The target is a sensor of an ECF-type sigma factor from Sphingobacteriaceae.

Target sequence: MKKWIFSTLLYLSVFVTVPAAAQHENKHIDAVKIEFLTKKLDLSPEEAQKFWPVYHNYQREMISIFKERRRARQLQKEANTPPDELKFETRILETKKRYRKEFQDVLPAQKADLVFPAEREFREWLINQLRERRQHP

Starting nanobody, numbered sequentially along the chain: QVQLVESGGGLVRTGGSLRLSCAASGSTSDIFAFKWYRQAPGLQREWIATILSDDSIMYASSVEGRFTGSRENEETVYLYLNNLEPEDTAVYYCEVFLARTFKTYWGQGTQVTVSS

All structures and outcomes here come from computed models and their scoring, and nothing is measured in the lab.

The first variant makes two binder edits, D30I in CDR1 and D55M in CDR2, trading acids for hydrophobic side chains. The baseline is the starting nanobody, which cannot be placed reliably on the target, so neither aspartate has known contacts. The variant ranks worse and is dropped. Its placement is also uncertain, leaving no contacts to explain the loss.

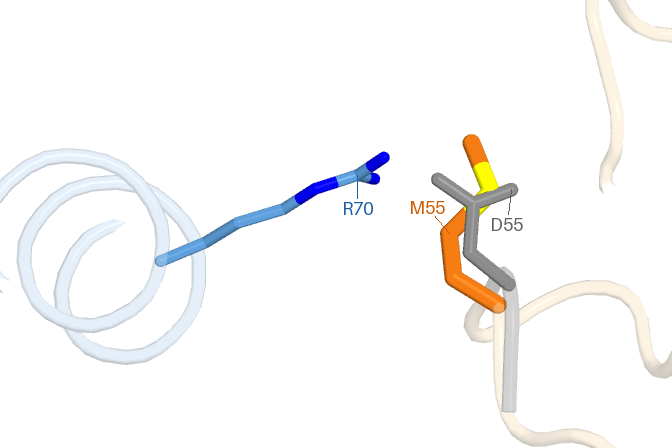
D55M near target Arg70, with the old binder laid onto the new pose, the old side chain in gray, the new one in orange and the target residue in blue. Each close-up shows one of several predicted models, with close polar atoms joined by dashes; the text counts only contacts that most of the models share.

M58L replaces a flexible CDR2 methionine, whose partners are unknown, with a branched leucine. Predicted affinity is lower, and Met58 stays. The binding mode remains unresolved, so the cost of this conservative swap is unexplained.

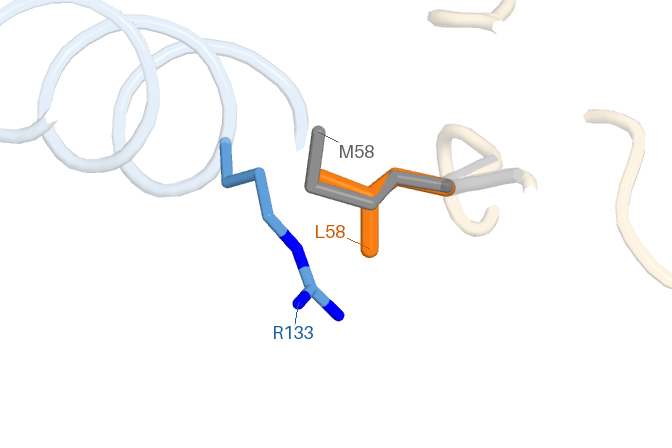
M58L and target Arg133, with the old binder laid onto the new pose.

S53E adds an acid to CDR2, while R100K exchanges one positive side chain for another in CDR3. Neither original residue has contacts that can be trusted. The variant ranks about the same and is not adopted, as the nanobody still finds no definite place on the target.

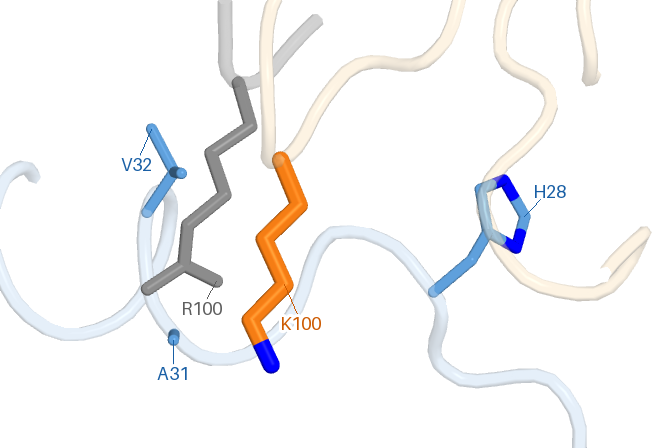
R100K beside target His28, Ala31 and Val32.

F32T puts a small polar threonine in place of a CDR1 phenylalanine with no assignable contacts. The result is a poorer predicted binder, again without a dependable pose. Losing aromatic surface may be the cause, and the baseline keeps Phe32.

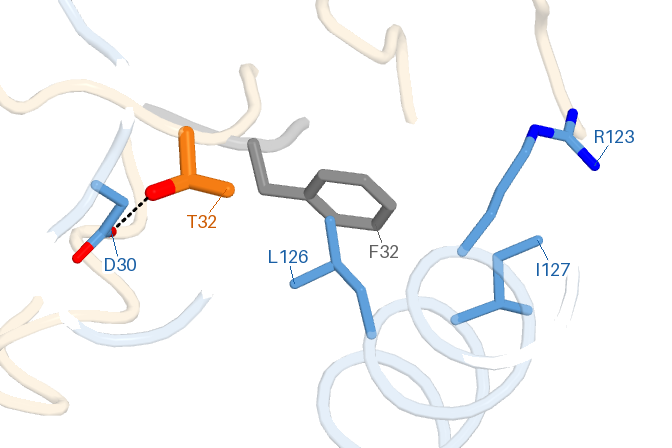
F32T among target Asp30, Arg123, Leu126 and Ile127.

D30N, F32S and D54H together remove two acids and the same aromatic ring, none of them with established partners. This variant is inferior by the score and is set aside. It docks no more convincingly, and the effects of the three edits cannot be separated.

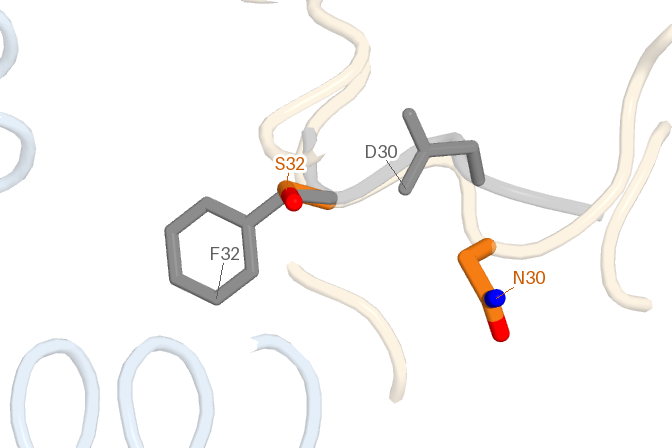
F32S and D30N, with the old binder laid onto the new pose and no target residue near enough to draw.

S29G removes a side chain from CDR1, and R100S shortens and neutralizes one in CDR3. The old contacts are again unknown. Predicted affinity is far higher, and both edits enter the baseline. A defined pose now appears, in which binder Gly29 forms a backbone-to-backbone hydrogen bond with target Ile29 and binder Ser100 rests against target Lys27. Glycine may let the loop bend to make that bond. Serine may relieve repulsion from a basic surface, which the earlier lysine would not have done. Neither edit is tested alone.

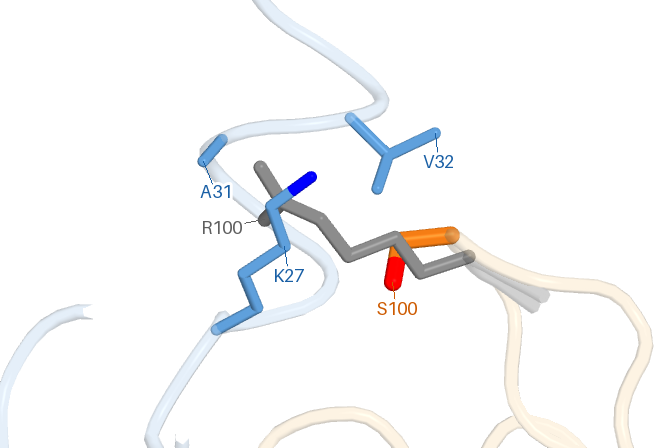
R100S beside target Lys27, Ala31 and Val32.

The next variant combines D30E, L52F and D54Y. In the baseline, binder Asp30 lies against target Lys27 and binder Leu52 against target Ile127. Binder Asp54 has a salt bridge with target Arg123 and a backbone hydrogen bond to target Arg69. The variant ranks far worse and is discarded. The pose is no longer reliable, plausibly because the salt bridge is gone and two new rings crowd CDR2.

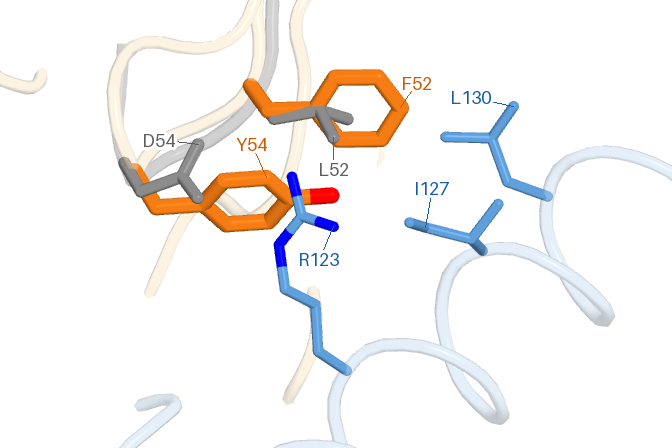
D54Y and L52F laid onto the earlier design's pose, near target Arg123, Ile127 and Leu130.

A99V, F102M and T104F all fall in the binder's CDR3. Beforehand, Ala99 touches target Ile29 and Leu126, Phe102 lies on target Trp125 and Gln129 with a backbone hydrogen bond to target Arg133, and Thr104 has no consistent partner. This variant is a better predicted binder and becomes the baseline.

The pose shifts. Val99 now meets target Asp30, Met102 reaches target Val32, Trp125, Leu126 and Gln129, and Phe104 covers target Leu130 and Arg133. Elsewhere in the binder, Ala33 gains target Leu130, Phe32 trades target Ile29 for Arg123, and Gly29 loses its hydrogen bond. Binder Asp30 leaves target Lys27 and comes close to the like charge of target Asp30. Fuller coverage of the target helix's hydrophobic face probably outweighs these costs, though the credit belongs to the three edits as a set.

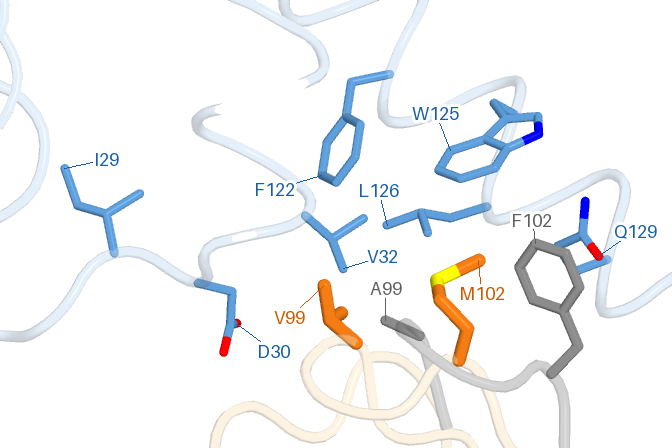
F102M and A99V with target Asp30, Val32, Phe122, Trp125, Leu126 and Gln129.

F32I, K35M and D54Y come next. Binder Phe32 sits among target Arg123, Leu126, Ile127 and Leu130, binder Lys35 hydrogen-bonds to the backbone of that Leu130, and binder Asp54 still holds target Arg69 and Arg123. Predicted affinity is much lower, so the baseline stands. No trustworthy contacts remain. The ring, the hydrogen-bond donor and the acid disappear together, and any of these losses could be responsible.

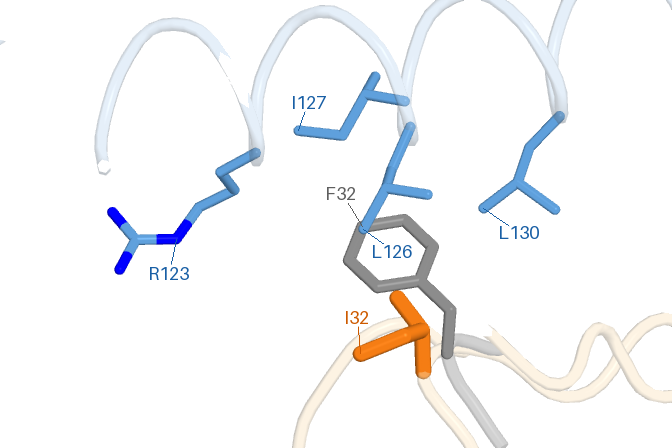
F32I among target Arg123, Leu126, Ile127 and Leu130.

Another variant carries F32L, S53D and F104S. Binder Phe32 occupies the patch just described, Ser53 only grazes target Arg70 and Arg123, and Phe104 leans on target Leu130 and Arg133. It ranks far lower and is not kept. With the placement now uncertain, a likely reading is that taking two rings off the helix costs more than an acid near the arginines could repay.

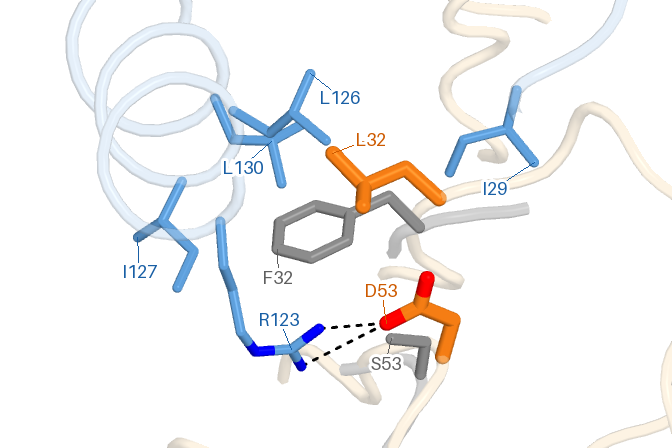
F32L and S53D with target Ile29, Arg123, Leu126, Ile127 and Leu130.

D55V alone replaces the CDR2 aspartate that forms a salt bridge with target Arg70. The variant is far inferior by the score, and Asp55 is retained. The nanobody loses its well-defined pose. Valine cannot pair with arginine, so this single edit suggests that the charge pair helps anchor CDR2, although a branched side chain might also distort the loop.

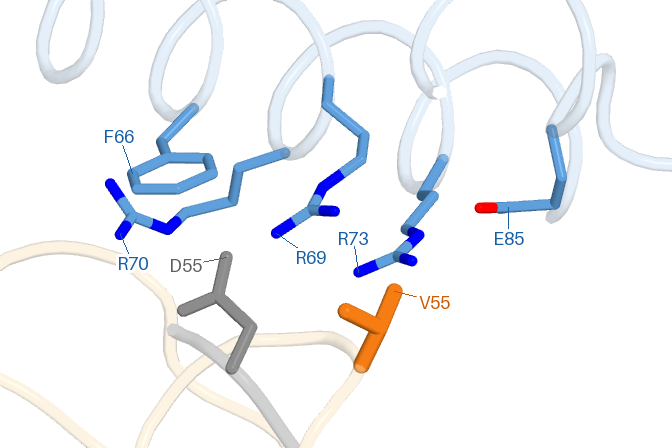
D55V laid onto the earlier design's pose, near target Phe66, Arg69, Arg70, Arg73 and Glu85.

F32V, D54Q and S100R alter the binder's ring on the hydrophobic patch, its acid paired with target Arg123, and a serine that brushes target Asp30 and Val32. This is a much poorer predicted binder, and none of the edits is carried forward. It has no settled pose to inspect. The result fits a need for the ring, the acid or an uncharged position 100, without distinguishing among them.

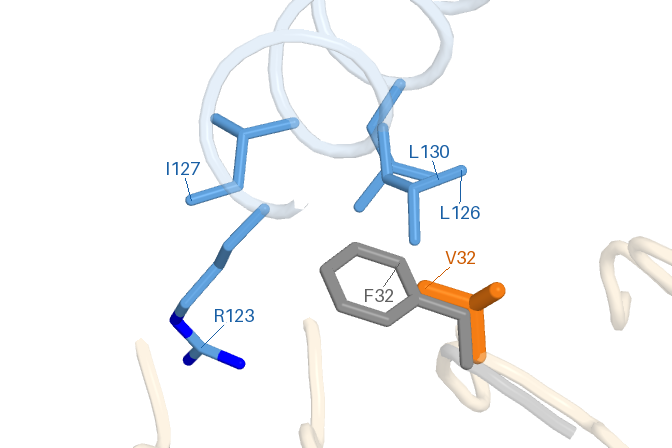
F32V laid onto the earlier design's pose, among target Arg123, Leu126, Ile127 and Leu130.

D54G removes the side chain of binder Asp54, which bridges to target Arg123 while its backbone bonds to target Arg69. The variant ranks far worse, and the aspartate stays. The nanobody docks differently, with Gly54 making no lasting contact. Every replacement tried here removes the negative charge and belongs to a losing variant, and this isolated edit is the clearest sign that the salt bridge matters.

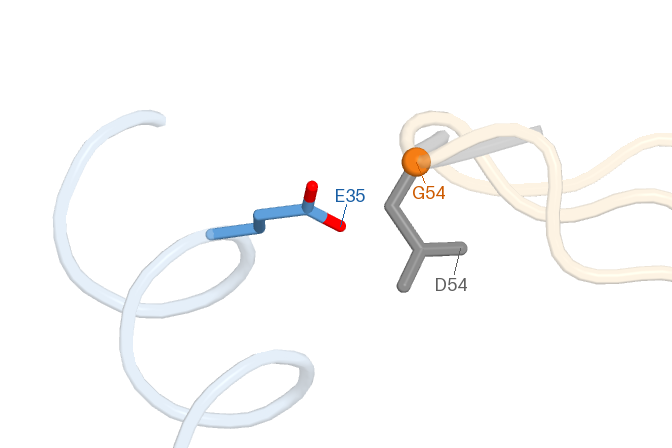
D54G and target Glu35, with the old binder laid onto the new pose.

I57E puts an acid in place of a CDR2 isoleucine that has no regular contact with the target. Predicted affinity is higher, and the edit joins the baseline. Glu57 forms a salt bridge with target Lys77. Binder Asp55 also settles against target Arg70 and binder Asp30 gains a backbone hydrogen bond to target Asp30, while binder Lys35 loses its bond to target Leu130. The gain probably comes from extending the acidic edge of CDR2 along a basic helix.

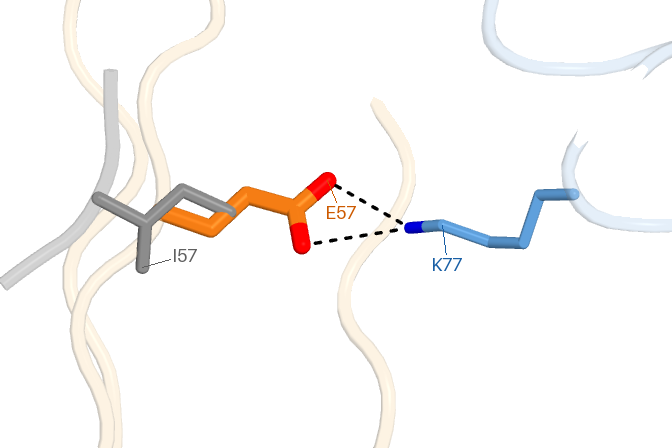
I57E beside target Lys77.

T28H in CDR1 and M58G in CDR2 change two binder residues that do not steadily touch the target. The pair ranks far lower and is rejected. His28 makes only glancing contact with target Glu25, and Gly58 has no stable partner. Elsewhere, the salt bridge from Glu57 to target Lys77 is lost, as are the hydrogen bond between the two Asp30 residues and the packing of binder Phe97 against target Leu126. Glycine may loosen the strand that positions Glu57.

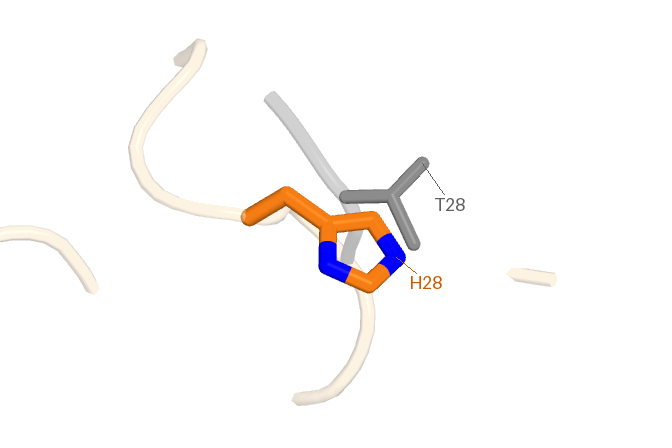
T28H in the variant that also carries M58G, with the old binder laid onto the new pose and no target residue near enough to draw.

T28H is then made alone, on the same threonine with no steady target partner. It ranks worse, so Thr28 remains. His28 finds no lasting contact either, and the hydrogen bond between the two Asp30 residues is again lost, perhaps through a change in CDR1 shape. The drop is smaller than for the pair, which suggests that M58G adds damage of its own.

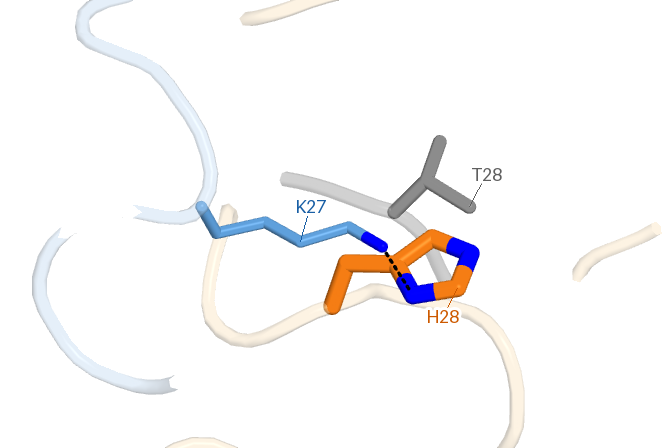
T28H and target Lys27, with the old binder laid onto the new pose.

The best design overall is the baseline reached with I57E. It carries S29G, I57E, A99V, R100S, F102M and T104F, ranks far better than the start, and has a confidently predicted interface.

Final sequence: QVQLVESGGGLVRTGGSLRLSCAASGSTGDIFAFKWYRQAPGLQREWIATILSDDSEMYASSVEGRFTGSRENEETVYLYLNNLEPEDTAVYYCEVFLVSTMKFYWGQGTQVTVSS

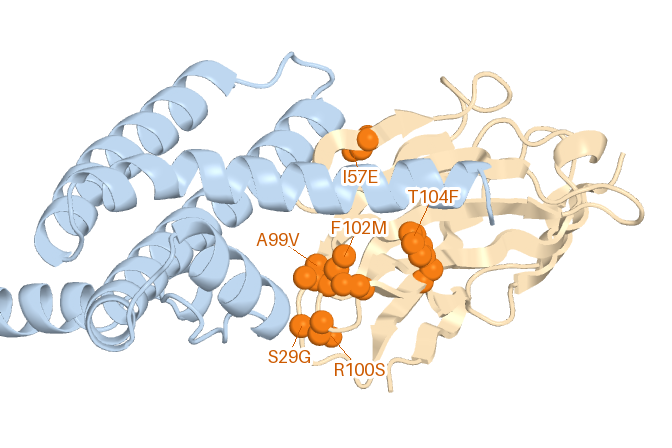
The final complex, with the target in pale blue, the binder in pale orange and side chains that differ from the start as orange spheres.

The predictions favor a binder that meets this target's basic residues with acids. Binder Asp54 pairs with target Arg123, Asp55 with target Arg70 and Glu57 with target Lys77, and each of these acids is supported by a single-edit variant. Binder Glu74 and Glu95 add modelled salt bridges to target Arg70 and Arg133, though no edit tests them.

They also favor broad hydrophobic cover for the target helix bearing Phe122, Trp125, Leu126, Ile127 and Leu130. The binder supplies this with aromatic rings at positions 32, 97 and 104, alongside Ala33, Val99 and the flexible Met102. Small, uncharged residues at binder positions 29 and 100 accompany the arrival of a defined pose. The evidence for these preferences comes mostly from grouped edits and modelled contacts.

The changes to avoid, by the same predictions, are neutralizing the CDR2 acids, shrinking binder Phe32 and, less certainly, restoring a positive charge at position 100. Binder Thr28 and Met58 are also best left alone, since a residue with no steady target contact may still hold its neighbors in place.